User: The site I'm looking at poses an awkward chemical problem: greasy side chains sit right beside charged ones, so a binder has to bury oil without stranding charge. The target is a Mop domain-containing protein from Cytophagia, and the binder is a 75-residue helical minibinder. Here are the starting sequences.
Target: MNSFKAKISDIKTSGSFSLVSLNANGLKLKSIVIDTPETADYIQLNNEVNVIFKELEASIAIQANLPISLQNQISGDITDIQKGQLLARITLQTQVGPITSVITSGSADKLGLTVGQEVFALIKTNELMLSKE
Starting binder: GVISREEFEEALDFLKQLVKDNAGKFSDKTLRYFDIRFSRLERIFKHHPELVEIFLSLVYDDIAKELLVAYEFNQ

In silico complex, binder last:
């Protein structure tokens, strides 16, 4: 499980959904949530929030700036690779601290992941959660 | 249909107990993630009760997935 602090920089609400733009130490992120400023008072411009996402929902790319629709890209250097039978946990050191990604062991092998390599964690907007604390 | 407040509370308590029974398998960050998910289920029940059963099943699936991760790396 990953968590770090960010500041809300923009809010666009449509119906029961809000697209929340975030800044975490210069890193720009987006979260889509089933909350509005009316249903959750923490959704306010300039509020500090925790960004939370599951390590299972973070994909790894070995190239920067892929032409894909994933809006959340966090660059970092691999510091640890923990392989199980089916899954591999990849730990990155990033500008927001340590981040983990869990992918299949076969995918880690295909990508040739090694400690010290620069990679990019990719997370969908709907897989970032926000909390007041 | 829409479940009653009592049925919702029973389902929510079941999910909370499932996390508690397996708490030793989860990190503190994972336990906090589930607390946030439980608070969101309360808001979904309040504002979108027609969706709450879907979200209850999604939280159950998330618990199962986090148990898979725990069994894979903590054995």
């Amino acid at each position: 499980m990953n968590s770090f602090k960010a500041k809300i920089s923009d809010i666009k609400t449509s119906g029961s959904f809000s697209l929340v733009s975030l800044n975490a130490n210069g890193l720009k992120l987006k979260s889509i949530v089933i909350d509005t400023p009316e249903t959750a008072d923490y959704i306010q411009l300039n509020n500090e929030v925790n960004v939370i996402f599951k390590e299972l929902e973070a994909s790894i790319a070995i190239q920067a700036n892929l032409p894909i629709s994933l809006q959340n890209q966090i660059s970092g250097d691999i510091t640890d690779i923990q392989k199980g039978q089916l899954l591999a946990r990849i730990t990155l050191q990033t500008q927001v601290g340590p981040i983990t990604s869990v992918i299949t062991s076969g995918s880690a092998d295909k990508l040739g992941l090694t400690v010290g390599q620069e990679v990019f964690a990719l997370i969908k907007t709907n897989e970032l959660m926000l909390s007041k604390e | 249909g829409v479940i009653s407040r009592e049925e919702f509370e029973e389902a929510l308590d079941f999910l909370k107990q499932l996390v508690k029974d397996n708490a030793g398998k989860f990190s503190d960050k994972t336990l906090r993630y589930f607390d946030i998910r439980f608070s969101r289920l309360e808001r979904i029940f309040k504002h979108h009760p027609e969706l709450v059963e879907i979200f209850l099943s999604l939280v159950y699936d998330d618990i199962a997935k986090e148990l898979l991760v725990a069994y894979e790396f903590n054995q």

Reply: On the target, M1, I34, L56, L87 and M129 offer greasy surface, while D35, K54, E55, E57 and R89 bring charge. Helices 2 and 3 of the binder cover most of this. Bear in mind that the structures and the binding outcomes we discuss all come from computational prediction, not from experiment. The starting binder is our first baseline.

User: Let me begin at the end of helix 3. Is the mutant with E to L at position 72 a better binder than the baseline?

Reply: No, it's predicted to be a poorer binder. In the baseline, the binder's E72 side chain hydrogen-bonds to the target's backbone at Q85, L86 and L87 and lies against G84, L86 and L87. L72 keeps only the contact with L87. Leucine cannot hydrogen-bond through its side chain, which probably explains the drop. The baseline keeps E72.

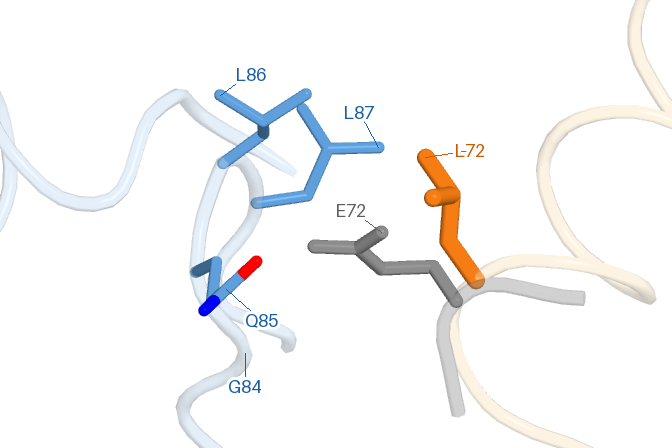
Close-up of E to L at position 72, with the old side chain gray, the new one orange and target residues G84, Q85, L86 and L87 blue. In every panel, a dashed line is a polar contact in that particular model; the text goes by what most predictions agree on, which may be fewer bonds.

User: Next, the loop after helix 2. I'm deciding whether to order the mutant with H to N at position 48. Does it bind better or worse than the baseline?

Reply: Better; binding is predicted to improve. H48 hydrogen-bonds to the target's S16 and also rests against it. The smaller N48 keeps the hydrogen bond and gives up the rest. Elsewhere, the binder's Y33 gains a hydrogen bond to K54 and its K65 a salt bridge with E57. The contacts don't settle which change matters. N48 joins the baseline.

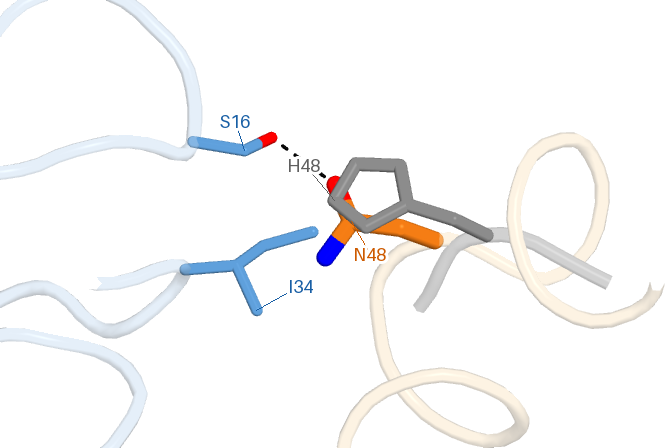
Close-up of H to N at position 48, with target residues S16 and I34.

User: With N48 in place, is binding worse or better with I to V at position 36, in helix 2?

Reply: Neither; it's predicted to be unchanged. I36 sits against the target's M129 and S131, and V36 touches the same two residues. The binder's R40 loses hydrogen bonds to Y42 and to the backbone of L130, yet the prediction doesn't move. Valine is only slightly smaller and just as greasy, so it probably does the same job. I36 stays.

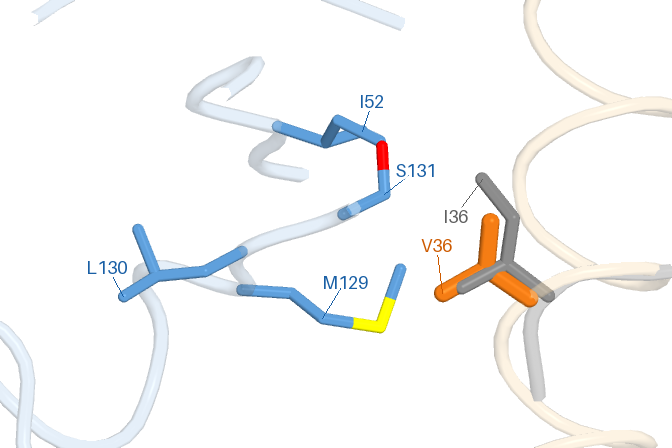
Close-up of I to V at position 36, with target residues I52, M129, L130 and S131.

User: What about reversing a charge in helix 3? Is the mutant with K to D at position 65 a better binder than the baseline?

Reply: No, the two are predicted to be on par. K65 pairs with the target's E57 and lies along L56. D65 still touches L56 but pairs with K54 instead. One salt bridge replaces another, which may be why the balance holds, although Y33 also loses its hydrogen bond to K54. K65 stays in the baseline.

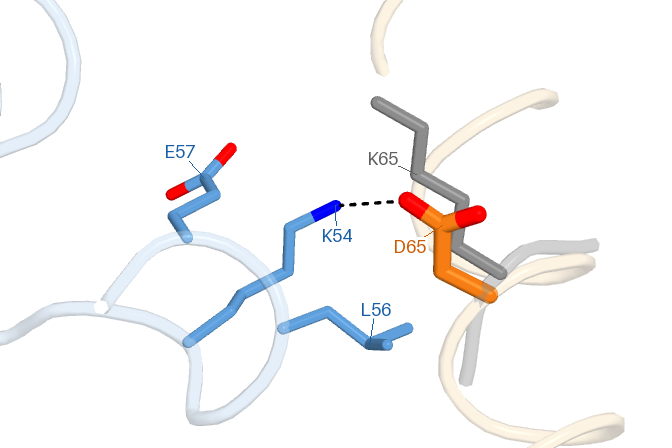
Close-up of K to D at position 65, with target residues K54, L56 and E57.

User: Position 55 is also in helix 3. Would F to Y there bind the target better or worse than the baseline?

Reply: Neither; it's predicted to be about the same. F55 rests on the target's I34, and Y55 does too. The aromatic ring is kept, and the added hydroxyl finds no new partner, so little seems to be gained or lost. F55 stays.

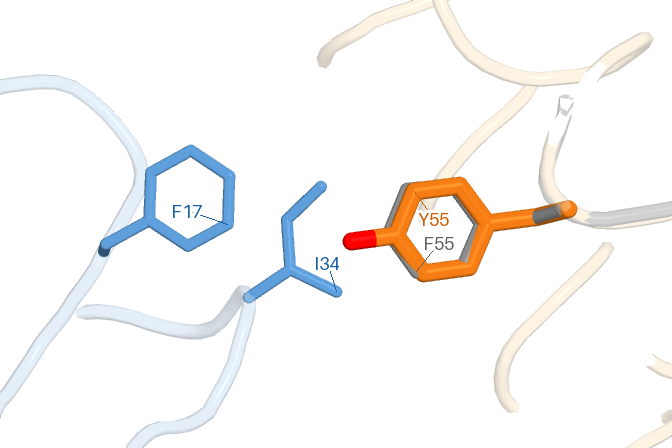
Close-up of F to Y at position 55, with target residues F17 and I34.

User: There are acidic residues on the target near position 69, in helix 3. Is binding worse or better with V to K there?

Reply: Worse, according to the prediction. V69 is a small greasy contact for the target's L56. K69 does form a salt bridge with E55, and it reaches L56 and V102, but it also comes close to R89, which carries the same charge. Binder residues K29 and Y33 lose contacts with M1 and K54 as well. A likely reason is that the new pairing doesn't repay putting a charge here. V69 stays.

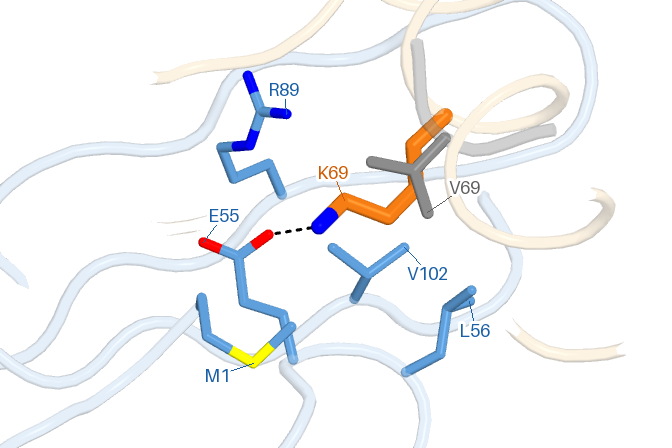
Close-up of V to K at position 69, with target residues M1, E55, L56, R89 and V102.

User: Back to helix 2, then. Is the mutant with R to K at position 32 a better binder than the baseline?

Reply: No, they're predicted to be on par. R32 only grazes E133, the target's last residue. K32 hydrogen-bonds to the backbone there, but that brings no visible benefit, perhaps because this is the fringe of the interface. R32 stays.

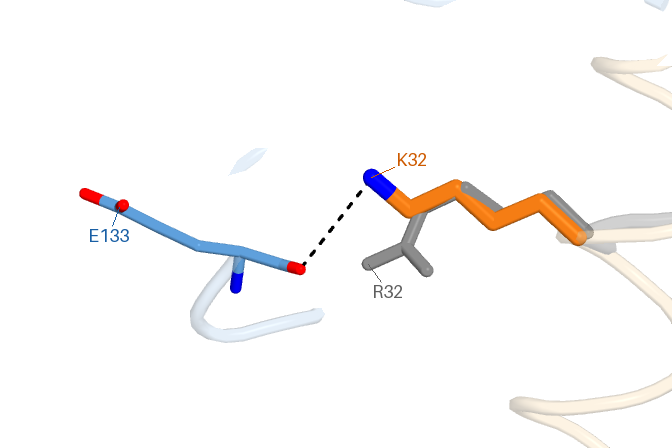
Close-up of R to K at position 32, with target residue E133.

User: And if I choose H at position 32 instead, does the mutant bind better or worse than the baseline?

Reply: About the same, by the prediction. H32 has no lasting contact with the target, and losing R32's glancing touch on E133 appears to cost nothing. Together with the lysine result, this suggests that position 32 has little influence. R32 stays again.

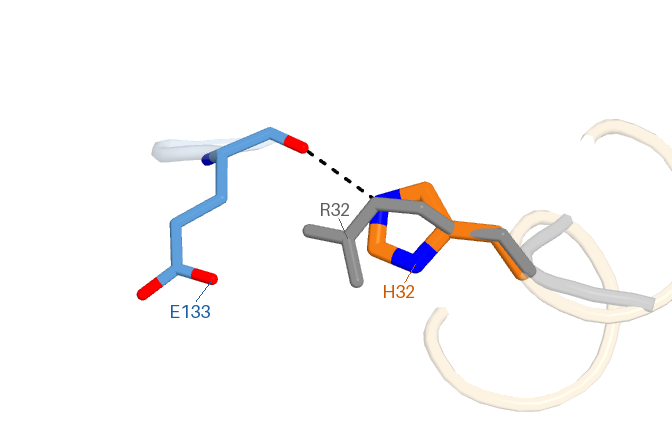
Close-up of R to H at position 32, with target residue E133.

User: Position 29 is near the start of helix 2, facing the target's first residues. Is binding worse or better with K to L there?

Reply: Better, the model predicts. K29 touches only the target's M1, whereas L29 reaches M1, N2 and S3. Leucine is greasy and uncharged, so it probably suits M1 better than lysine does. L29 joins N48 in the baseline.

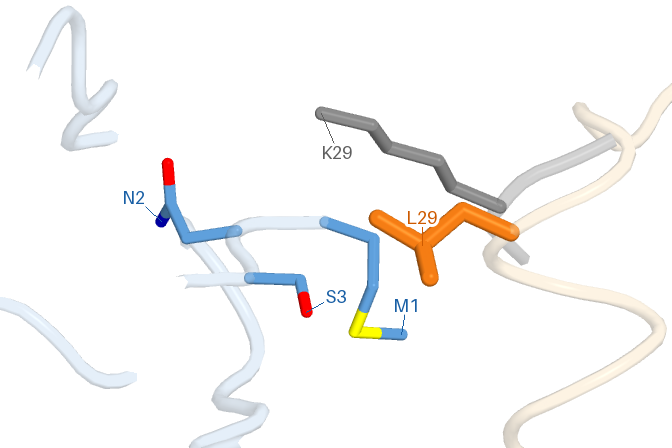
Close-up of K to L at position 29, with target residues M1, N2 and S3.

User: Now a subtle one in helix 3: is the mutant with L to I at position 51 a better binder than the new baseline?

Reply: No, they're predicted to be on par. L51 is at the edge of contact with the target's I34, and I51 is no closer. The two side chains are the same size and equally greasy, so a flat result is unsurprising. L51 stays.

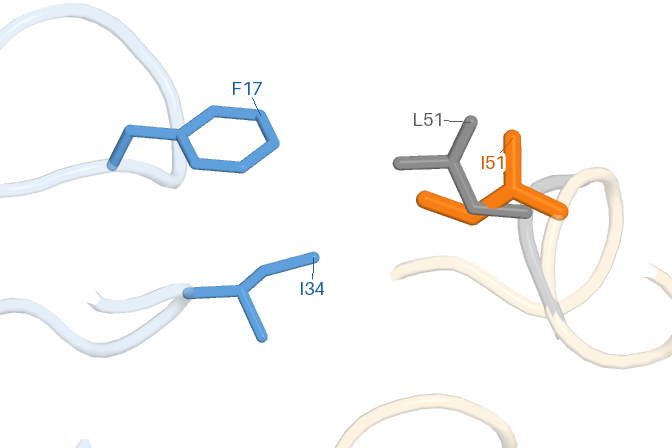
Close-up of L to I at position 51, with target residues F17 and I34.

User: F73 is near the end of helix 3. Would the mutant with F to S at position 73 bind better or worse than the baseline?

Reply: Much worse; a large drop in binding is predicted. F73 lies across the target's Q82, L87, A88, R89 and V102. S73 is left with just a hydrogen bond to R89. Serine is small and polar, so it likely can't replace the broad greasy contact of the ring. F73 stays.

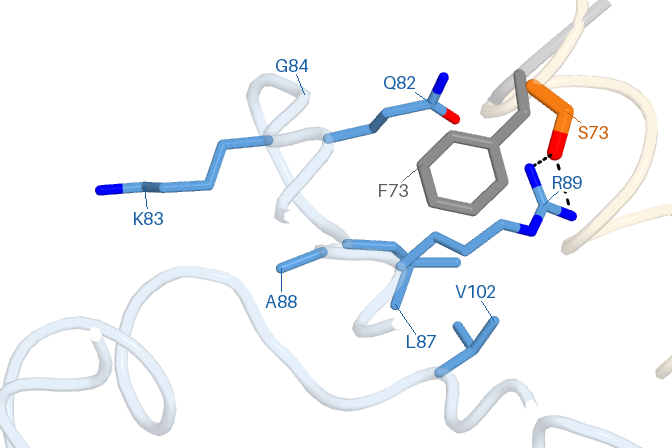
Close-up of F to S at position 73, with target residues Q82, K83, G84, L87, A88, R89 and V102.

User: Does the other phenylalanine behave the same way? Is binding worse or better with F to N at position 55?

Reply: Neither; it's predicted to be unchanged. N55 only brushes the target's I34, where F55 rests on it, and the binder's R40 loses its contact with I34 too. Since Y55 also came out level, the contact at this position seems to contribute little. F55 stays.

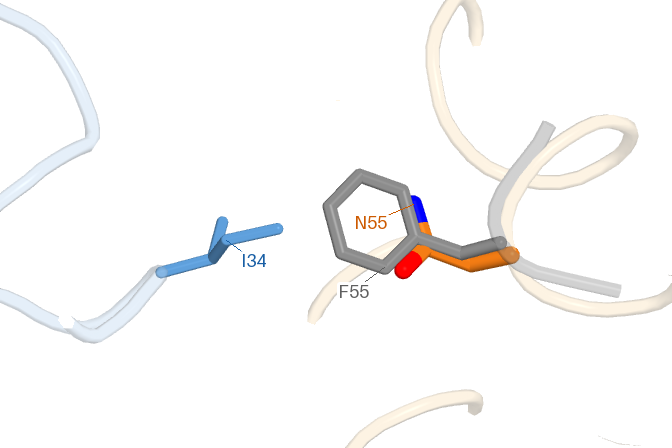
Close-up of F to N at position 55, with target residue I34.

User: Here's a double mutant: Y to F at position 33 in helix 2, together with K to D at position 65. Is it a better binder than the baseline?

Reply: Yes, it's predicted to be the better binder. F33 keeps Y33's contacts with the target's M1, I52, K54 and M129 but loses the hydrogen bond to K54. D65 trades the salt bridge with E57 for one with K54, still touching L56. One possibility is that D65 now satisfies K54's charge while F33 suits the greasy neighbors. But D65 alone was level in an earlier baseline, and F33 hasn't been tested alone, so the credit can't be divided. Both mutations join the baseline.

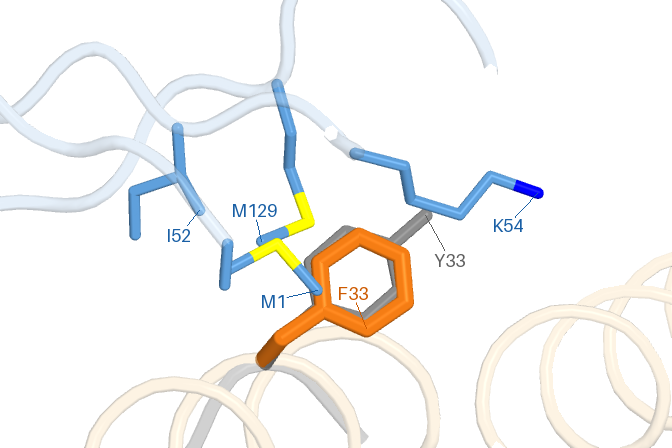
Close-up of Y to F at position 33, from the double mutant, with target residues M1, I52, K54 and M129.

User: Let me try the binder's very first residue. Does G to H at position 1 bind better or worse than this baseline?

Reply: About the same, as predicted. Neither G1 nor H1 touches the target, so a flat result makes sense. Small shifts at R32 and E66 don't alter it. G1 stays.

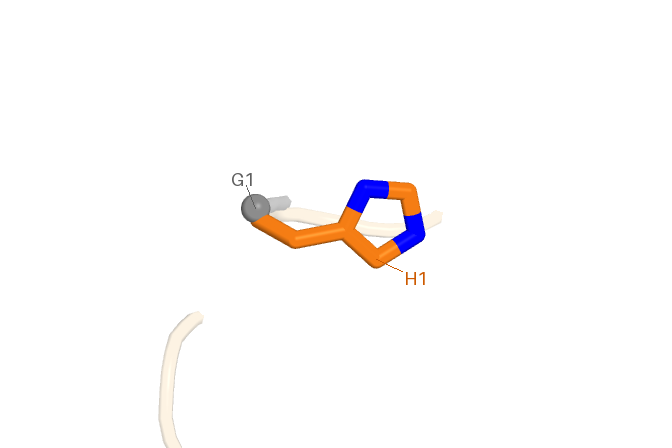
Close-up of G to H at position 1, with no target residue near enough to be drawn.

User: Is binding worse or better with A to R at position 11, in helix 1?

Reply: Neither; the prediction is unchanged. A11 makes no contact with the target, and even the long, charged R11 finds none. A11 stays.

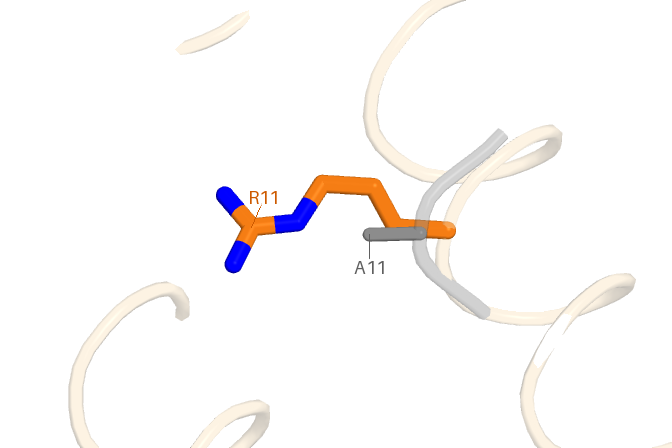
Close-up of A to R at position 11, with no target residue near enough to be drawn.

User: The baseline has changed since we discussed position 36. Is the mutant with I to V there a better binder now?

Reply: No, they're again predicted to be on par. V36 meets the same M129 and S131 on the target as I36 does. The binder's E66 loses its contact with K54, without visible cost. I36 stays.

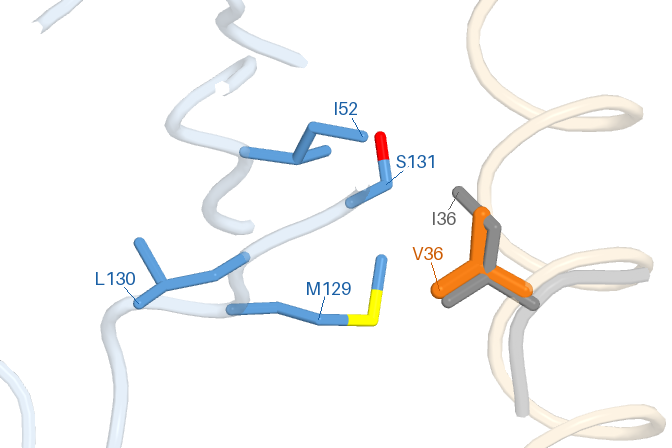
Close-up of I to V at position 36 in the later baseline, with target residues I52, M129, L130 and S131.

User: One more double mutant: L to G at position 29 with F to Y at position 33. Does it bind better or worse than the baseline?

Reply: Much worse; the predicted drop is large. G29 retains only a faint touch on the target's M1, losing N2 and S3, while Y33 keeps all of F33's contacts. Glycine has no side chain to cover M1, so the loss at 29 is a plausible main cause, but the pair was never separated. L29 and F33 both stay.

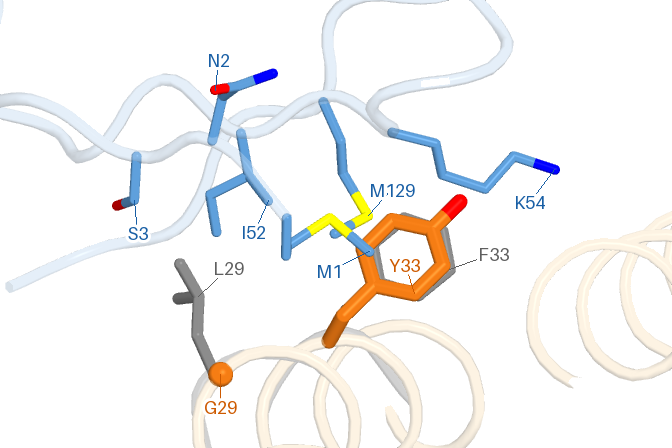
Close-up of L to G at position 29 and F to Y at position 33, with target residues M1, N2, S3, I52, K54 and M129.

User: So which design comes out on top?

Reply: The baseline carrying L29, F33, N48 and D65, which is predicted to bind far better than the starting binder.
Final binder: GVISREEFEEALDFLKQLVKDNAGKFSDLTLRFFDIRFSRLERIFKHNPELVEIFLSLVYDDIADELLVAYEFNQ

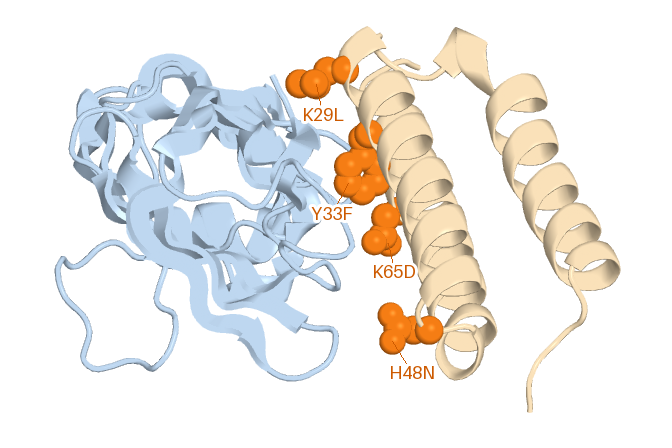
The whole final complex, with the target pale blue, the binder pale orange and the side chains that differ from the start shown as orange spheres.

User: What does this target want from a binder, then?

Reply: The predictions favor a greasy stripe with well-placed polar groups around it. At position 73, keep a large aromatic for L87, A88 and V102; serine there is costly. At 69, a small greasy residue suits L56, and lysine does not. At 29, leucine beats lysine over M1, and glycine looks risky, though it was tried only alongside Y33. At 36, isoleucine and valine serve equally well.

Polar groups matter where they have a definite partner. Keep glutamate at 72 for the backbone of Q85 to L87, since leucine loses those hydrogen bonds. Asparagine is favored over histidine at 48, beside S16. F33 with D65 is a favorable pair near K54, but how much each contributes is unknown.

Positions 32, 51 and 55 tolerate the changes tried, and 1 and 11 lie away from the target, so effort there promises little. Above all, avoid shrinking the greasy anchor at 73, and don't assume that a new salt bridge will pay for a lost greasy contact. Whether any of these designs really binds remains unknown until someone measures it.